Nanobody mutations at a helical face of an acyl carrier protein

The site on this acyl carrier protein from Microbacteriaceae poses a problem of mixed chemistry. Its helices expose aliphatic and aromatic side chains beside charged ones, and the adjoining loops are acidic, so a binder has to cover nonpolar surface while accommodating both kinds of charge. All structures and binding effects here were model predictions, and experiments might show otherwise.

Target sequence: MTDVLLALKRIISTYSDLPSERVGEASTLAELDVDSIFAVELILEIEQLFGVRLSLDEIVADETLGMLADRIINHS

Starting nanobody (VHH) sequence: QVQLQESGGGLVQPGGSLRLSCAASGDVFRIKSIGWYRQSPGKQRELVATIFRDGLALHVYSVKGRFTISRENAKNAWYLQMNSLKPEDTGVYYCHARMGRDDESWGQGTQVTVSS

The two are predicted to dock like this:
Amino acid sequence: MTDVLLALKRIISTYSDLPSERVGEASTLAELDVDSIFAVELILEIEQLFGVRLSLDEIVADETLGMLADRIINHS
Amino acid sequence: QVQLQESGGGLVQPGGSLRLSCAASGDVFRIKSIGWYRQSPGKQRELVATIFRDGLALHVYSVKGRFTISRENAKNAWYLQMNSLKPEDTGVYYCHARMGRDDESWGQGTQVTVSS
């Protein structure tokens, strides 16, 4: 599991009441009930943690955590 | 309710080290994560590091390799070891606890000043 994917899973599970088993690589942001306010906070934290810049209008609710992590890794 | 108390701030020369402590009291079993944030004059408060209940620690890029967040296993205490300090690390450092999406607590902060 990459450091980015691990960070995404932990941040999301801290904000949500979902069990950690429900937060996986194939989970979509919609399935995890990530609304637009939380999505902005999540992306800002990820940018600071990994030294990357992400466009906020690139956040897609039906994207999986694995797909998002891959985008973050490739966005160096 | 969770109450947080920071300590360990001070004045240090560039290249020096400090260790911040955060002590938690109250409903501490509800804590899901502890974070350190800092606020420089004229800037917004920013994340420095966070540690989750399972022990995973994450550090922002600008402090990675210099700062280490940790937990004292037998106590409700967390630490931020800050090494190789730079003037840009100057600010008020806050301990933050998250218990849920809208359930969080902040300490009152401890001043860190890095100046030659």

Residues are numbered sequentially along each chain, not by an antibody scheme. Each trial mutated the working design, meaning the best one up to that point.

In trial 1, F52H+R101Y was predicted to bind far more weakly than the starting design. Binder Phe52 in CDR2 had rested on target Arg10 and Ile11, while binder Arg101 in CDR3 had lain against target Tyr15 and formed a salt bridge with Asp35. The variant could not be placed reliably, and neither mutation could be blamed alone.

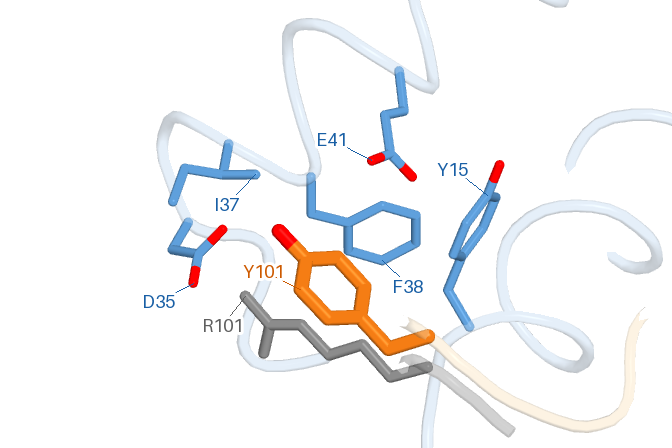
R101Y near target Tyr15, Asp35 and Phe38, with the old side chain gray, the new one orange and target residues blue. Throughout, dashed lines are the polar contacts of just the one model drawn; the description keeps to bonds found in a majority of the models.

Trial 2, D54N, was computed to be strongly affinity-reducing. Binder Asp54 in CDR2 had formed a salt bridge with target Arg10. No dependable pose emerged, but asparagine is nearly the same size, which pointed to the lost charge as the cause.

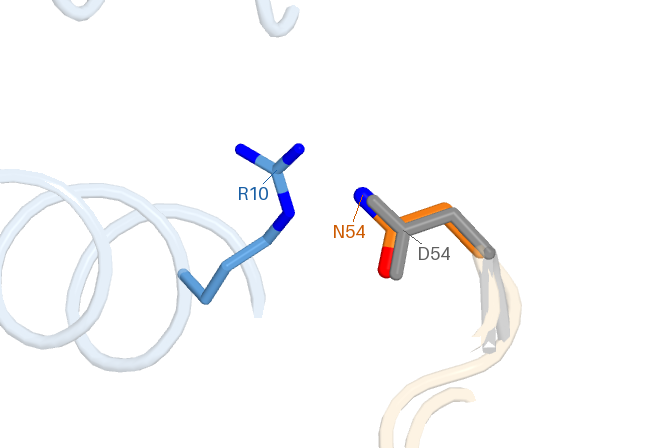
D54N overlaid on the earlier pose, beside target Arg10.

The modelled interaction lost much of its strength with L58W in trial 3. Binder Leu58 in CDR2 had sat against target Ala7 and Leu49. The variant had no clear placement, perhaps because the indole was too bulky for that patch.

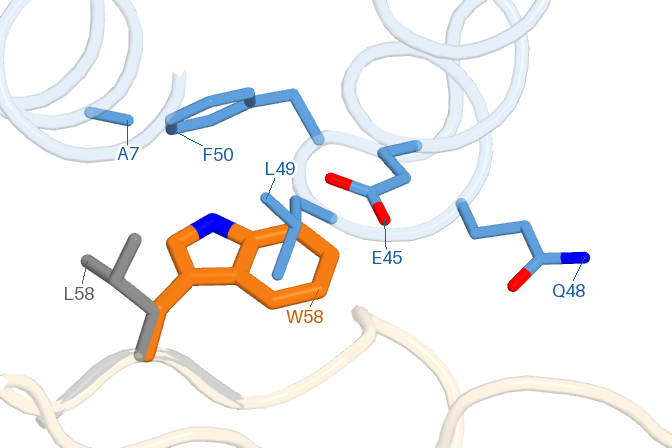
L58W overlaid on the earlier pose, near target Ala7, Leu49 and Phe50.

Judged against the working design, H59W greatly diminished predicted binding in trial 4. Binder His59 in CDR2 had only grazed target Leu49, and the variant's position was uncertain, so the contacts did not explain the loss.

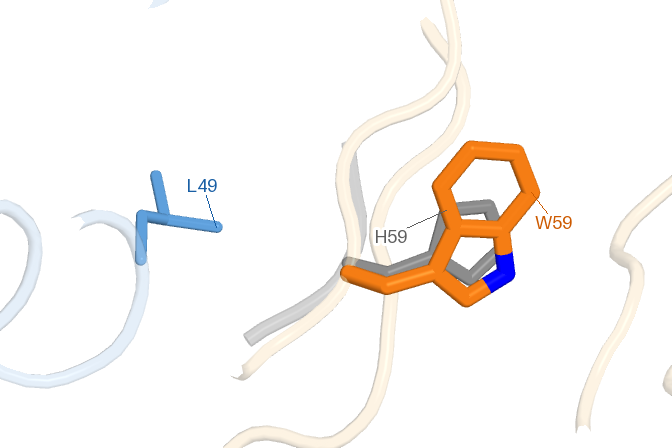
H59W beside target Leu49.

In trial 5, D54I+R101H sharply reduced predicted affinity and gave no reliable pose. The mutations removed the binder charges that had paired with target Arg10 and Asp35. Given trial 2, losing Asp54 may have been enough.

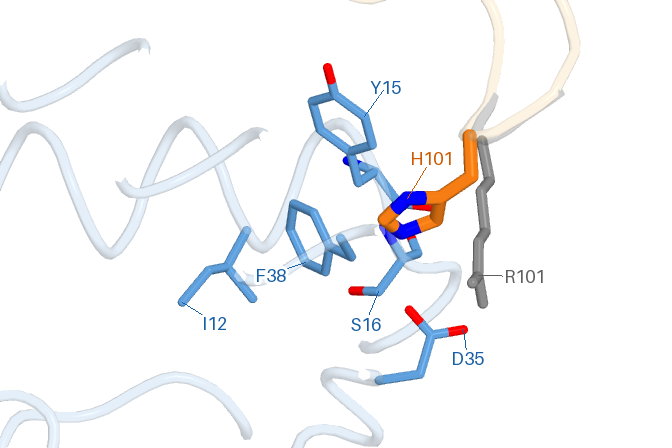
R101H overlaid on the earlier pose, near target Tyr15, Asp35 and Phe38.

The L58Q variant of trial 6 made a far weaker modelled interaction, with no settled geometry. A polar amide was probably a poor substitute for leucine against the nonpolar target residues Ala7 and Leu49.

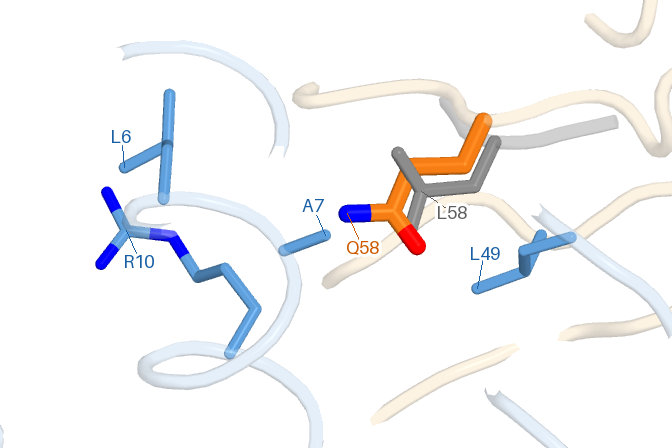
L58Q near target Ala7, Arg10 and Leu49.

In trial 7, S33A+F52Y+D54H+L58Y conferred much poorer predicted binding. Binder Ser33 in CDR1 had only brushed target Thr14, but the other three residues had together covered target Ala7, Arg10, Ile11 and Leu49. New contacts could not be assigned, although the missing Asp54 charge was again a plausible contributor.

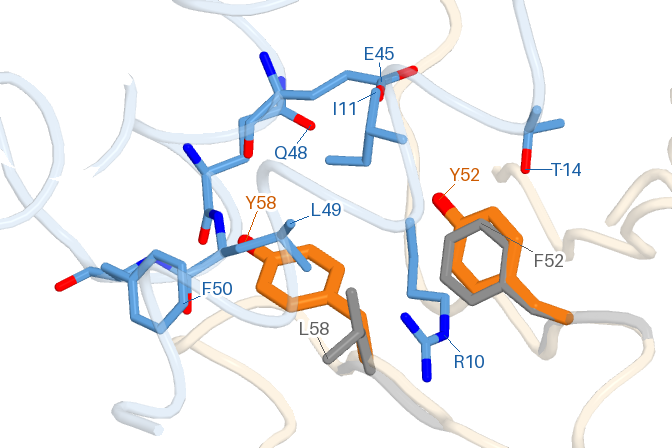
F52Y+L58Y overlaid on the earlier pose, near target Arg10, Ile11 and Leu49.

Trial 8, K32R+L56F, was predicted to enhance affinity and became the working design. Binder Lys32 in CDR1 had contacted target Thr14 and paired with Asp17. Arginine kept both contacts and added hydrogen bonds to the target backbone at Ser13, Thr14 and Ser16, as suits a guanidinium group with several donors. In CDR2, binder Phe56 retained leucine's contacts with target Leu6 and Arg10 and also reached Ala7. Either mutation, or both, could have supplied the gain.

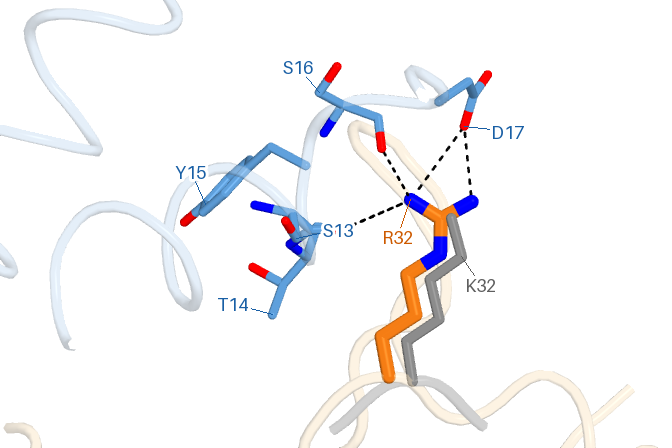
K32R beside target Ser13, Thr14, Ser16 and Asp17.

With D54L in trial 9, the computed interaction weakened greatly and had no trustworthy pose. Leucine could not continue the salt bridge to target Arg10. Polar and nonpolar neutral replacements had now each failed alone, supporting a need for the carboxylate.

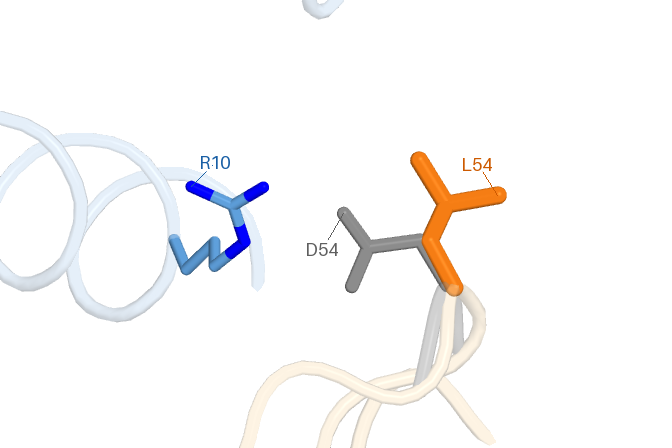
D54L overlaid on the earlier pose, beside target Arg10.

Relative to the working design, S33Y+F52L+F56L+R101Y severely diminished predicted binding in trial 10. It enlarged a small residue beside target Thr14 and removed both binder rings lying on target Arg10. It also replaced binder Arg101, which by then paired with target Asp33 as well as Asp35. The variant's placement was unresolved, and these effects could not be separated.

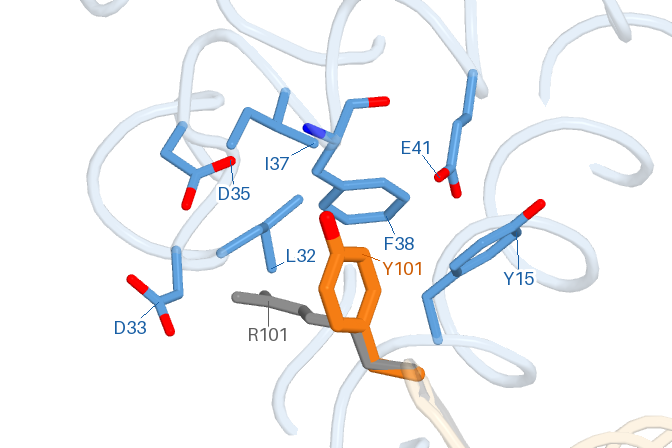
R101Y overlaid on the earlier pose, near target Tyr15, Asp33 and Asp35.

Trial 11, F52V, was modelled as strongly affinity-reducing and yielded no convincing complex. Binder Phe52 had spanned target Arg10, Ile11 and Thr14, a stretch of helix that the short, branched valine probably could not cover.

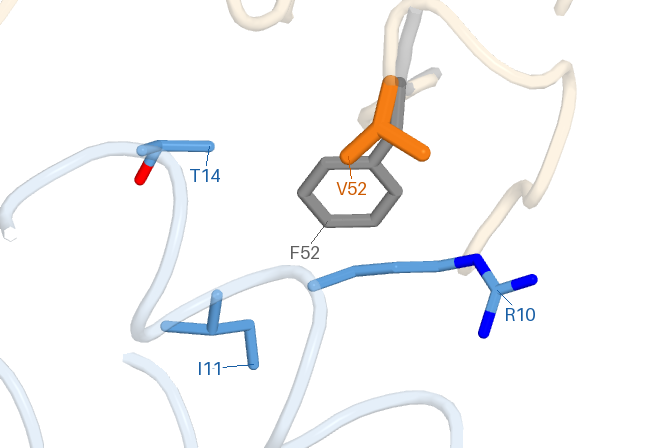
F52V overlaid on the earlier pose, near target Arg10, Ile11 and Thr14.

The predicted interaction gained strength with R101Q in trial 12, and the mutation was carried forward. Binder Gln101 gave up the salt bridges to target Asp33 and Asp35, but kept the packing and backbone hydrogen bond with Tyr15 and the hydrogen bond to the Asp33 backbone. It added contacts with target Val34 and Phe38 and a hydrogen bond to the Asp35 backbone. Close fit of the shorter amide apparently outweighed charge pairing. Elsewhere, binder Thr50, Leu58 and Asp102 gained contacts with target Leu49, Ile11 and Phe38, respectively, while binder Arg32 lost its hydrogen bond to target Thr14.

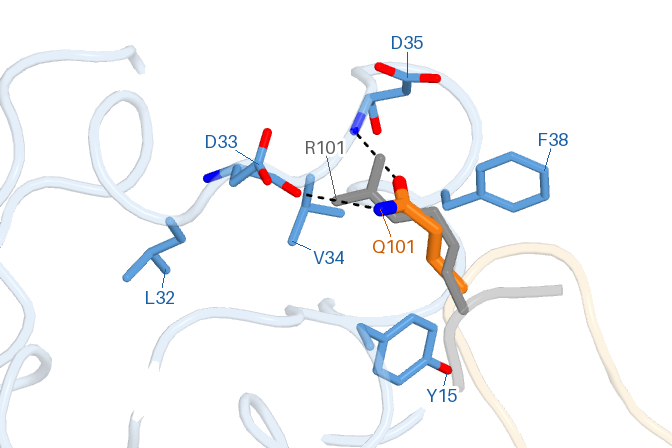
R101Q among target Tyr15, Asp33, Val34, Asp35 and Phe38.

In trial 13, R98K+M99V conferred far weaker computed binding. In CDR3, binder Arg98 had lain against target Thr14 and Tyr15, whereas binder Met99 had hardly reached Thr14. Lysine lacks arginine's flat packing surface and valine may have altered the loop, but without a reliable pose both explanations remained open.

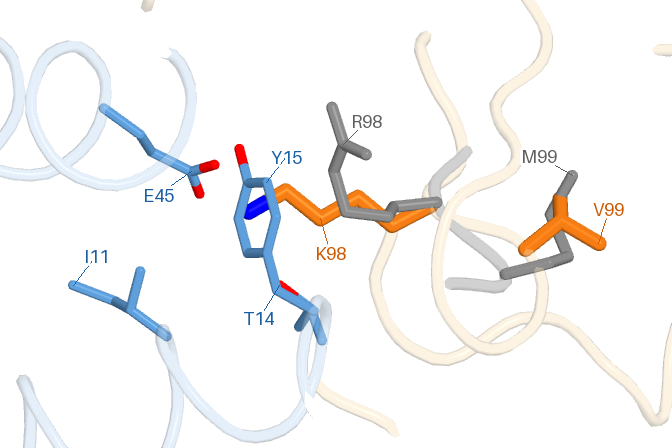
R98K+M99V overlaid on the earlier pose, near target Thr14 and Tyr15.

Trial 14, F52S+R98N, greatly reduced predicted affinity. The nanobody adopted a different pose, with its Ser52 against target Asp35 and its Asn98 just reaching target Asp33. Removing two large side chains from target Arg10, Ile11, Thr14 and Tyr15 probably left too little to hold the earlier orientation.

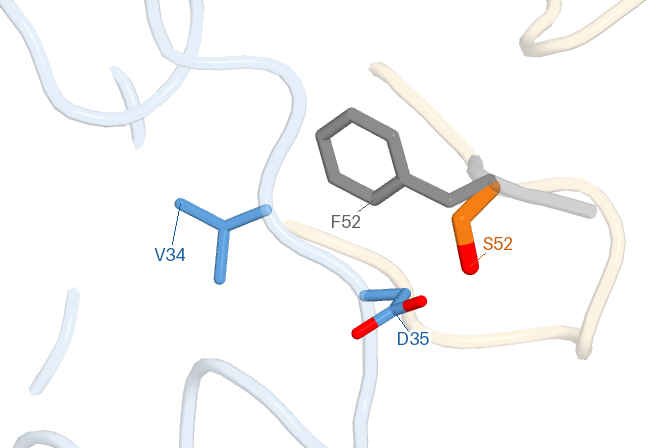
F52S near target Val34 and Asp35, with the old binder overlaid on the new pose.

The F56R variant of trial 15 lost much of the working design's predicted binding strength and could not be positioned with confidence. Binder Phe56 had rested on target Ala7 and Arg10, so the new positive charge may have been repelled by that arginine.

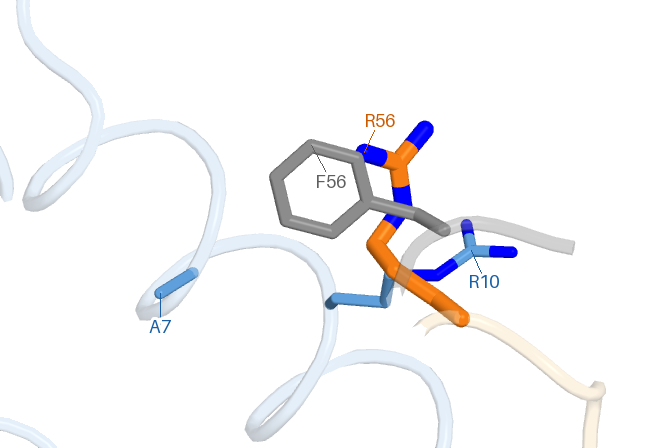
F56R beside target Ala7 and Arg10.

Judged against the working design, R32K+S33K+F56W+L58A gave much poorer modelled binding in trial 16. Binder Lys32 kept the backbone hydrogen bonds but lost the salt bridge to target Asp17, while binder Lys33 packed against target Thr14 and paired with Glu45. Binder Trp56 kept phenylalanine's contacts. Binder Ala58 scarcely reached target Leu49, where leucine had covered Ala7, Ile11 and Leu49. The new salt bridge apparently did not offset the losses.

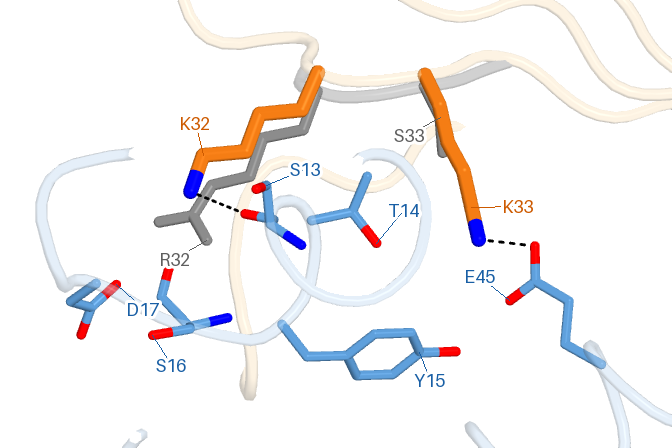
R32K+S33K near target Thr14, Asp17 and Glu45.

Trial 17, I34V+L58M+G100N+D102Y, was computed to be affinity-enhancing, and all four mutations entered the working design. Binder Met58 stayed on target Ala7 and Leu49 and exchanged Ile11 for Phe50. In CDR3, binder Tyr102 met target Phe38 as aspartate had, though a neutral ring may suit that aromatic partner better. Binder Asn100 only skimmed target Thr14, Tyr15 and Asp17, and binder position 34 in CDR1 made no steady contact before or after. Binder Val60 lost its contact with target Leu49. No single mutation could be credited.

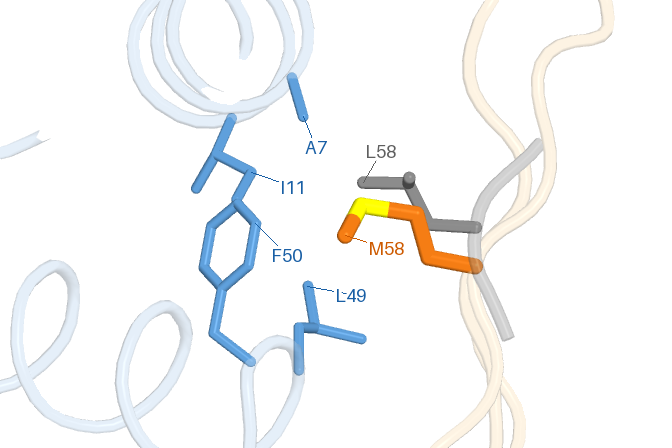
L58M among target Ala7, Ile11, Leu49 and Phe50.

With R32Y+Q101W in trial 18, the predicted interaction became far weaker and its geometry uncertain. Binder Arg32 had bonded to target Ser13, Ser16 and Asp17, and binder Gln101 to the target backbone at Tyr15, Asp33 and Asp35. Bulky rings probably could not reproduce those polar networks.

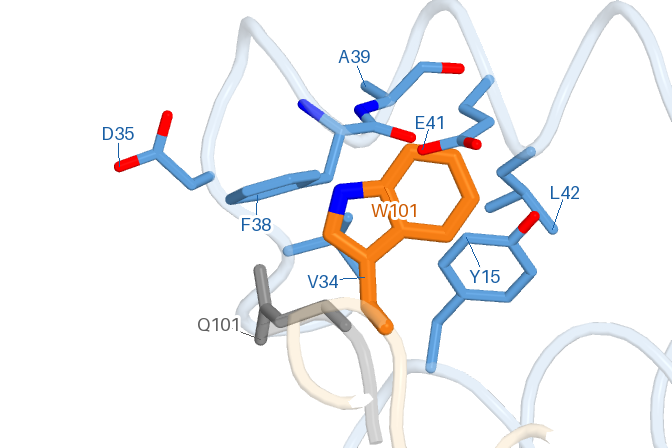
Q101W overlaid on the earlier pose, near target Tyr15, Val34 and Phe38.

The best design overall came from trial 17 and carried K32R+I34V+L56F+L58M+G100N+R101Q+D102Y. It was predicted to bind far better than the start, with a confidently modelled interface.

Final sequence: QVQLQESGGGLVQPGGSLRLSCAASGDVFRIRSVGWYRQSPGKQRELVATIFRDGFAMHVYSVKGRFTISRENAKNAWYLQMNSLKPEDTGVYYCHARMNQYDESWGQGTQVTVSS

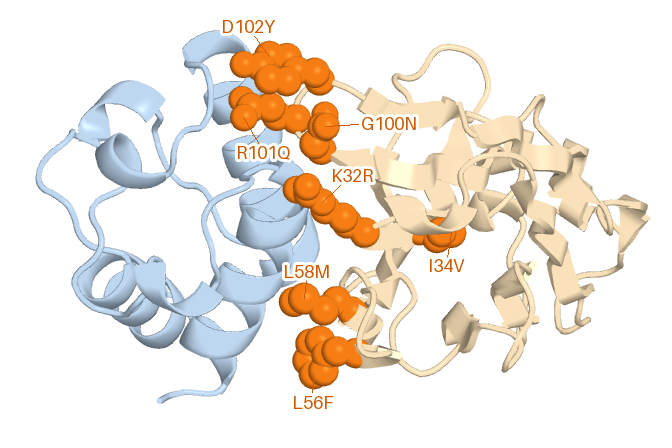
The final complex, with the target pale blue, the binder pale orange and side chains that differ from the start as orange spheres.

On the helical surface, the predictions favored binder Phe52 across target Arg10, Ile11 and Thr14, with a carboxylate at binder position 54 pairing with Arg10. They favored a nonpolar residue such as phenylalanine at binder position 56, and medium-sized leucine or methionine at 58 against target Ala7 and Leu49. At the target's loops, they favored side chains that hydrogen bond to backbone: binder Gln101, the only improvement shown in isolation, and binder Arg32, which also paired with target Asp17. Binder Tyr102 covered target Phe38, and binder Arg98 lay on target Thr14 and Tyr15 and paired with Glu41 in the final model. The binder's framework Leu47 contacted target Gln48 and Leu49 but was never varied.

The clearest binder changes to avoid, according to the predictions, were neutralizing Asp54, shrinking Phe52, placing arginine at 56, and introducing glutamine at 58 or tryptophan at 58 or 59. Aromatic residues at 101 and replacements of Arg98 also fared poorly, but were tried only alongside other mutations.